A tyrosine on one helix marked the site studied on HycH, a formate hydrogenlyase maturation protein from Eggerthellaceae. The site spanned two helices and the loop between them, and the binder was a nanobody, numbered sequentially along its chain. All structures and binding effects were computed, and would need to be confirmed by experiment.

Target sequence: MGKKVVFYRLTAKFVDSAVDIPEEVSNIMYYTLSVGHHTGVADCLSPCLSCSMDTYCSIVSHIDSQEARYKLEGIMRFGEIQIDKVHVPALAKALKKELQSLYLRKTSKLYAAEITWLTQFLDLLEEVRTQTAMYMMGRLTDEQ

Starting nanobody: EVQLVESGGGLVQAGGSLRLSCVASGIILSLHGMAWYRQPPGNERDWVATIVHDLKIIADSVKGRFTVSRDNAKNTLYLQMNSLEPEDTATYYCWDVNTKIWGQGTLVTVSS

Co-folded model of the target and the binder:
């Protein structure tokens, strides 16, 4: 049984007493509140990027920023990480440096999967930086 | 269907300049990593430049002479080539990193 790393787009919602909640979605709102906002409202969960565990480990092993590496290693330690606006500067800097290295050392052919993932993840980090209330969750999942 | 169409190639004297364009359809170009490659006559394709959001990476062989950019409103990728040399003679291709789709290429010939 193989493992994959999957990232999801989520939108944090502000919940207060002024919100009208239709009866048919009331149970979803209570579940969301009880497990925290990292799962978001059900309609906000959207898988957006995946790779094999091998590809993920390859990417993480080449990060020279301790802060960025520790954050992404959370997938291996805890099975799940949250990425929000506070995490973006360190992650973007570190992963841009890794992407540059793969191109400038002329290793882009050998690391095509890593380059594709890095390119897509950097775009997602920019979405987190710029879109109000957006964040991501990364999870270690079974391969399908 | 995704299509990439290059244009702007041609014959130019050494020291001259050209601006290549790559118009994309079937994708939103600003959401993808995009690259330029070139294939000199009788050789393999060589990487030239990559753009991922605000990150621009230029191959050492053309650094300082070539720049990469894009116009999101026109869904177009550009390669500005200055101080051209005969060794820059090649067919230039744009490439979408995310979809792994190539354009058909545009020929640049630099004469002495």
């Amino acid at each position: 049984m193989g493992k994959k790393v999957v990232f999801y787009r989520l939108t944090a919602k502000f919940v207060d007493s002024a919100v009208d909640i239709p009866e048919e979605v009331s149970n979803i709102m209570y579940y969301t509140l009880s497990v925290g906002h990292h799962t978001g409202v059900a309609d906000c969960l959207s898988p957006c990027l995946s790779c094999s565990m091998d590809t993920y480990c390859s990417i993480v092993s080449h990060i020279d920023s301790q802060e960025a590496r520790y954050k992404l290693e959370g997938i291996m330690r805890f099975g799940e990480i949250q990425i929000d606006k506070v995490h973006v500067p360190a992650l973007a800097k570190a992963l841009k440096k890794e992407l540059q290295s793969l191109y400038l050392r002329k290793t882009s052919k050998l690391y095509a999967a890593e380059i594709t993932w890095l390119t897509q993840f950097l775009d997602l980090l920019e979405e987190v930086r710029t879109q109000t209330a957006m964040y991501m969750m990364g999870r270690l999942t079974d391969e399908q | 269907e995704v299509q990439l169409v290059e244009s702007g190639g041609g014959l130019v004297q050494a020291g001259g300049s050209l601006r290549l364009s790559c118009v994309a359809s079937g994708i939103i170009l600003s959401l993808h990593g995009m690259a330029w490659y070139r294939q000199p006559p009788g050789n393999e394709r060589d990487w030239v430049a990559t753009i991922v959001h605000d990150l621009k990476i230029i191959a050492d062989s053309v650094k300082g002479r070539f720049t990469v950019s894009r116009d999101n409103a026109k869904n177009t990728l550009y390669l500005q080539m200055n101080s051209l040399e005969p060794e820059d003679t090649a067919t230039y291709y744009c490439w979408d990193v995310n979809t792994k789709i190539w354009g058909q290429g545009t020929l640049v010939t630099v004469s002495s």

Initially, the nanobody's framework Trp47 and CDR2 residues Thr50 and Ile57 lay against target Tyr103. The rest of CDR2 reached target residues from Lys96 to Glu126, while CDR3 met Thr119 and Gln120. Each mutant was compared with the reference, the best design up to that point.

## Mutant 1

Changing CDR2 aspartate 54 to glutamine was predicted to be highly damaging. Aspartate had formed a salt bridge with target Lys96, whereas the neutral amide found no stable partner, suggesting that the charge mattered.

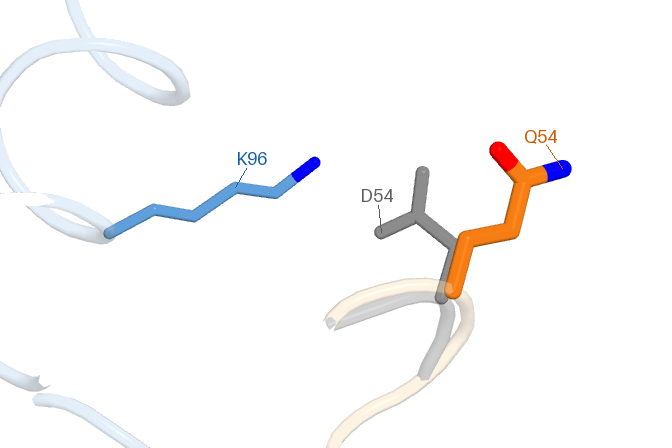
Aspartate 54 to glutamine beside target Lys96, with the old side chain gray, the new one orange and target residues blue. Throughout, dashed lines are the polar contacts of just the one model drawn; a bond that most other predictions lack is treated as absent in the text.

## Mutant 2

With aspartate 54 to tryptophan, computed binding fell sharply. A bulky, uncharged ring could not replace the salt bridge to target Lys96, and no reliable complex was predicted.

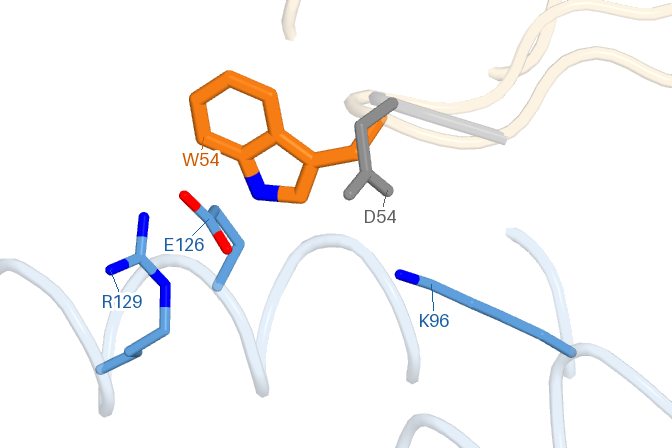
Aspartate 54 to tryptophan, overlaid on the reference pose near target Lys96, Glu126 and Arg129.

## Mutant 3

Combining threonine 50 to leucine in CDR2 with asparagine 98 to lysine in CDR3 ranked far lower. The original residues had rested against target Tyr103 and Gln120, respectively. Both replacements were larger and may have crowded the interface, but the mutant's placement was uncertain and neither could be blamed alone.

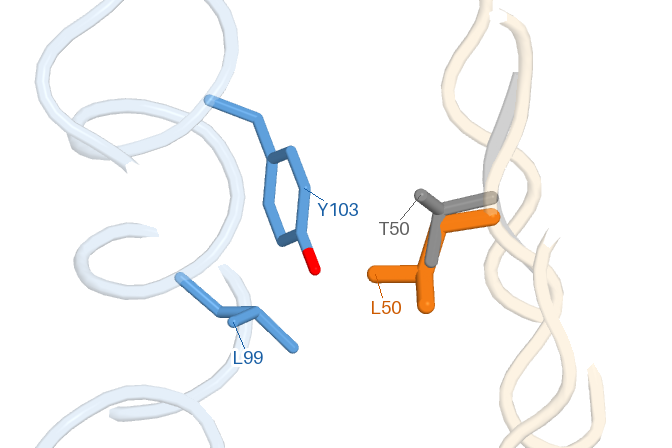
Threonine 50 to leucine near target Leu99 and Tyr103.

## Mutant 4

Two CDR3 substitutions, threonine 99 to glycine and lysine 100 to glutamine, were together predicted to be advantageous. Position 99 made no persistent target contact before or after. Lys100 had only grazed target Thr116, while the glutamine's neutral amide offered a suitable polar partner and a hydrogen bond formed. That bond or glycine's backbone freedom could have contributed. Both substitutions entered the reference.

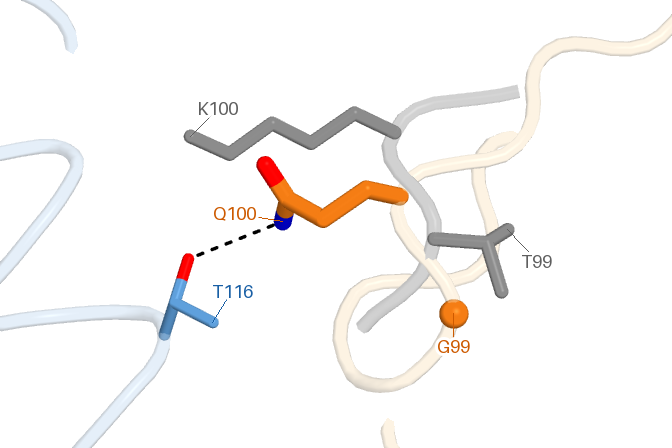
Lysine 100 to glutamine and threonine 99 to glycine, with target Thr116.

## Mutant 5

Aspartate 54 to tryptophan, applied to the updated reference, ranked far lower. The partner of target Lys96 was again removed, and the pose was again unreliable.

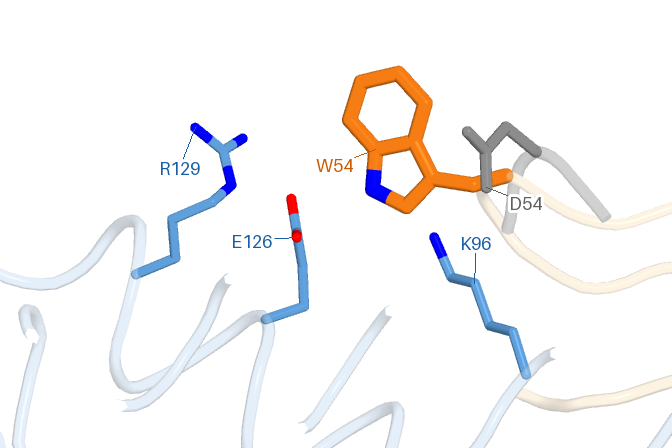
Aspartate 54 to tryptophan, superimposed on the reference pose beside target Lys96, Glu126 and Arg129.

## Mutant 6

In CDR1, glycine 33 to arginine was predicted to be very harmful. Glycine had lightly brushed target Thr119 and Asp123. Although arginine could in principle pair with that aspartate, no dependable pose emerged, perhaps because a side chain had little room there.

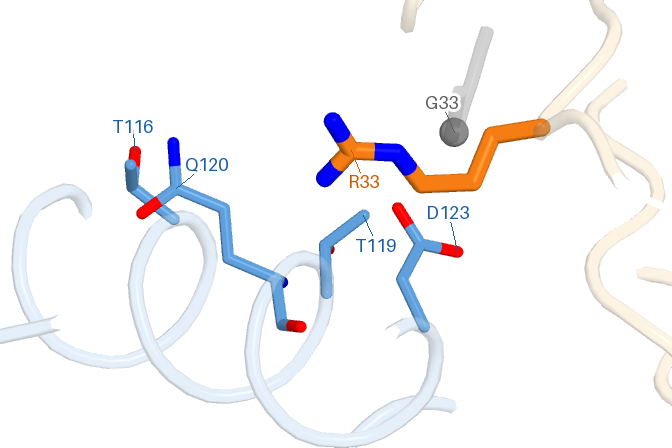
Glycine 33 to arginine near target Thr116, Thr119, Gln120 and Asp123.

## Mutant 7

Computed binding dropped steeply with threonine 50 to aspartate plus isoleucine 57 to tyrosine. In the reference, Thr50 both touched and hydrogen-bonded to target Tyr103, while Ile57 nestled against target Gln100, Tyr103 and Leu104. The mutant could not be placed reliably. Either added charge or added bulk could have disturbed this largely hydrophobic patch.

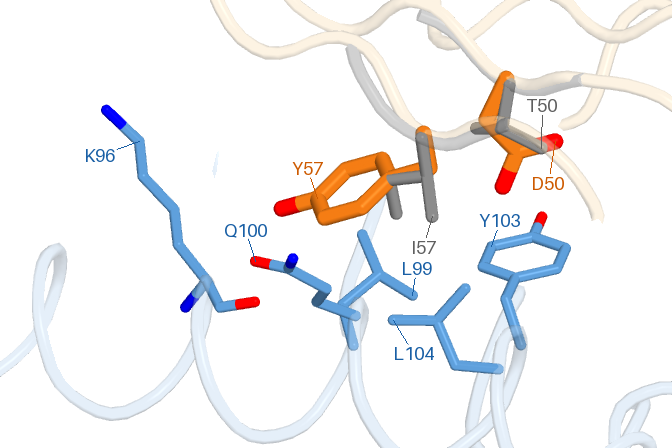
Isoleucine 57 to tyrosine and threonine 50 to aspartate, overlaid on the reference pose with target Lys96, Leu99, Gln100, Tyr103 and Leu104.

## Mutant 8

The CDR2 substitution leucine 55 to isoleucine ranked much lower. Leucine had lain against target Lys96; isoleucine kept that contact and also reached target Leu122. The contacts did not explain the decline, although branching nearer the backbone might have strained the loop.

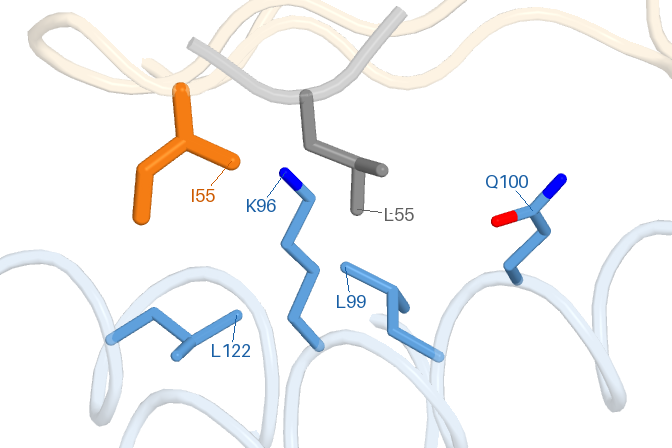
Leucine 55 to isoleucine among target Lys96, Leu99, Gln100 and Leu122.

## Mutant 9

Computed binding went up with asparagine 98 to threonine. Threonine gave up asparagine's packing against target Gln120 but preserved a backbone hydrogen bond to it and a hydrogen bond to target Asp123. Elsewhere, nanobody His53 gained contact with target Leu122, and nanobody Gln100 settled against Thr116. The compact polar side chain may have allowed a closer overall fit. This mutant became the reference.

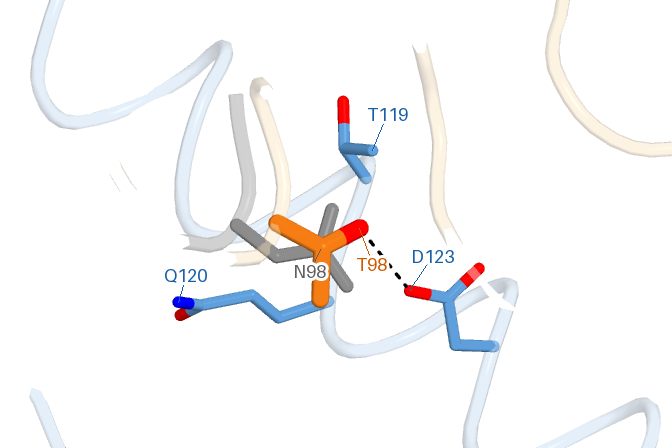
Asparagine 98 to threonine beside target Thr119, Gln120 and Asp123.

## Mutant 10

Valine 97 to serine, in CDR3, was predicted to be strongly damaging. Both residues touched target Thr119, but the mutant lost nanobody His53's contact with Leu122 and nanobody Gln100's hydrogen bond to Thr116. Valine's nonpolar bulk probably helped seat the binder against this helix.

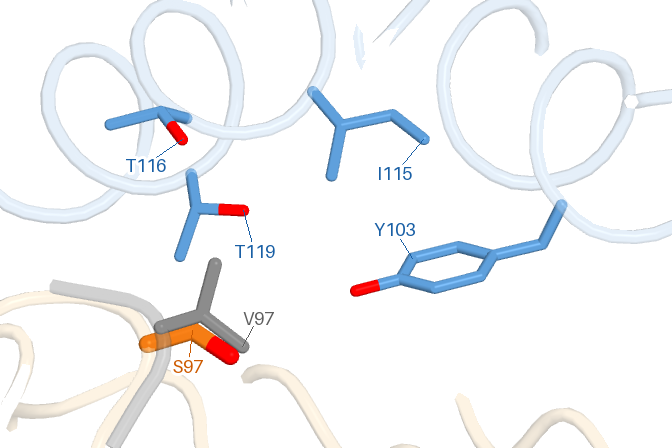
Valine 97 to serine near target Tyr103, Ile115, Thr116 and Thr119.

## Mutant 11

On the newer reference, aspartate 54 to glutamine ranked far lower. No lasting contact replaced the salt bridge to target Lys96, and neighboring His53 lost contact with target Leu122, suggesting that the charge pair also helped position CDR2.

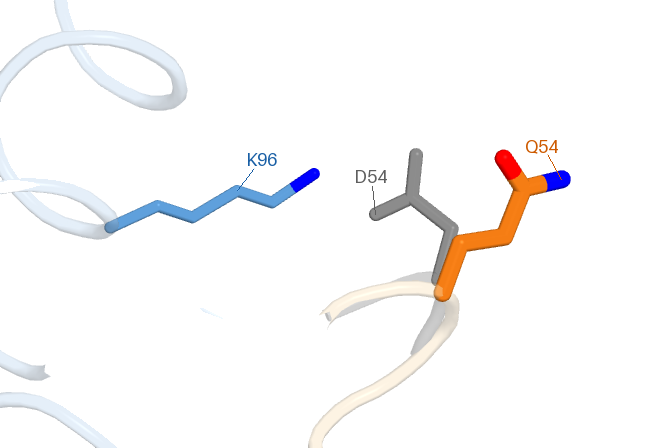
Aspartate 54 to glutamine opposite target Lys96.

## Mutant 12

Pairing leucine 55 to lysine with threonine 98 to valine sent computed binding sharply down. No trustworthy pose was obtained. Lysine put a positive charge where leucine had met target Lys96, and valine removed the hydroxyl suited to bonding with target Asp123. Either could have been responsible.

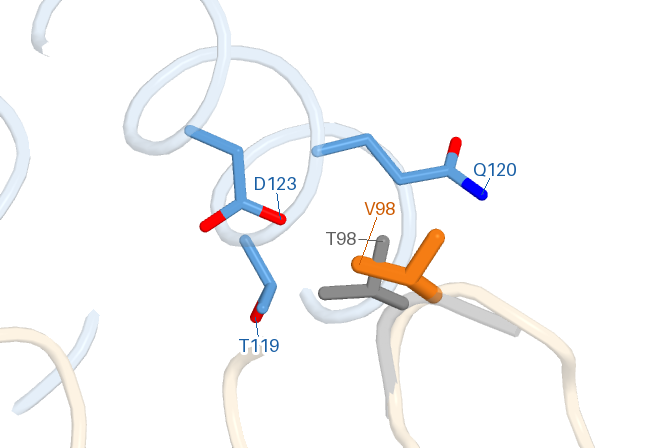
Threonine 98 to valine, laid onto the reference pose near target Thr119, Gln120 and Asp123.

## Mutant 13

Leucine 31 to serine in CDR1, together with glutamine 100 to lysine, was predicted to be harmless, leaving the ranking about level. Position 31 only skimmed target Asp123 in either form. Lysine stayed against target Thr116 without the hydrogen bond, so that bond appeared dispensable in this combination. Neither substitution was retained.

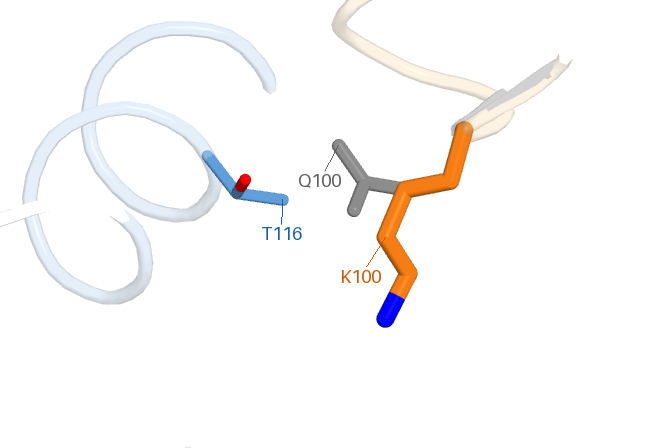
Glutamine 100 to lysine beside target Thr116.

## Mutant 14

Glycine 33 to asparagine ranked far below the reference. Glycine's faint contacts with target Thr119 and Asp123 gave way to an uncertain pose. As with arginine, a lack of space or a backbone shape requiring glycine was a plausible cause.

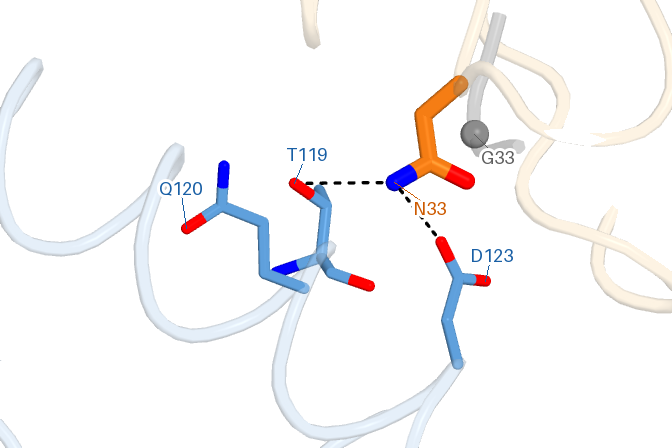
Glycine 33 to asparagine near target Thr119, Gln120 and Asp123.

## Mutant 15

Threonine 50 to phenylalanine with aspartate 54 to lysine was predicted to be severely harmful. Phenylalanine lacked the hydroxyl for bonding to target Tyr103, and lysine placed a like charge opposite target Lys96. No convincing complex formed in the model, and the two effects could not be separated.

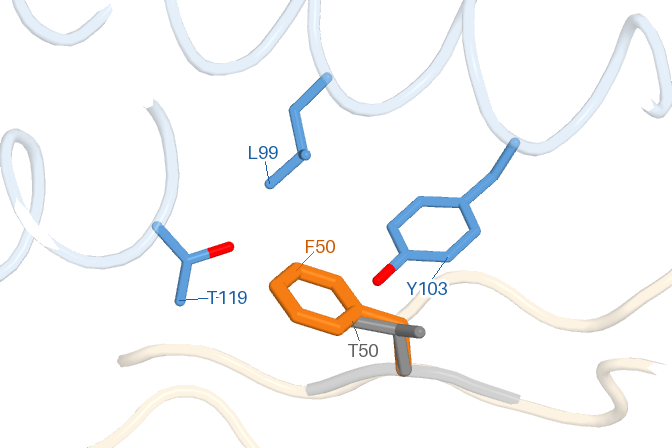
Threonine 50 to phenylalanine, overlaid on the reference pose with target Leu99, Tyr103 and Thr119.

## Mutant 16

Valine 52 to isoleucine, in CDR2, was predicted to be tolerated, ranking about the same. Isoleucine maintained valine's contact with target Leu122 and also reached Thr119. The extra carbon apparently fitted without clear benefit, and the reference kept valine.

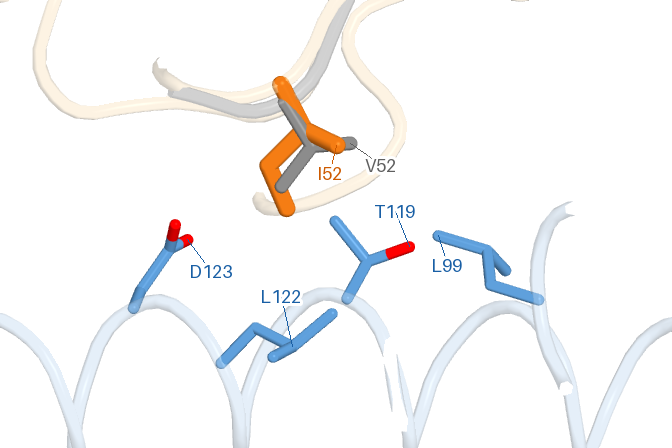
Valine 52 to isoleucine among target Leu99, Thr119, Leu122 and Asp123.

## The resulting design

Mutant 9 was the best overall, carrying asparagine 98 to threonine, threonine 99 to glycine and lysine 100 to glutamine. It ranked far higher than the starting nanobody, with a confidently predicted interface.

Final nanobody: EVQLVESGGGLVQAGGSLRLSCVASGIILSLHGMAWYRQPPGNERDWVATIVHDLKIIADSVKGRFTVSRDNAKNTLYLQMNSLEPEDTATYYCWDVTGQIWGQGTLVTVSS

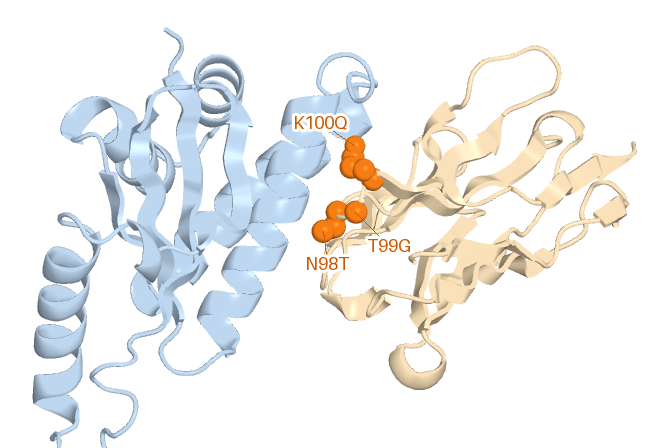
The final complex, with the target pale blue, the nanobody pale orange and side chains differing from the start as orange spheres.

## What the predictions favored

On the first target helix, the predictions favored a negative charge at nanobody position 54, paired with Lys96, and leucine at 55 beside it. Target Tyr103 and Leu104 were covered by Trp47 and Ile57, with the small, polar Thr50 bonding to the tyrosine, although positions 50 and 57 were changed only in double mutants. Framework Glu44 and Arg45, both untested, engaged target Lys109 through a salt bridge and a backbone hydrogen bond.

On the second helix, the predictions favored branched nonpolar side chains at nanobody positions 52 and 97, facing Leu122 and Thr119, and threonine at 98, bonding to Gln120 and Asp123. Nanobody His53, also untested, met Leu122, Asp123 and Glu126, while position 100 appeared more permissive.

The predictions argued against removing the charge at nanobody position 54, adding a side chain at 33, using isoleucine at 55 or shrinking 97 to serine.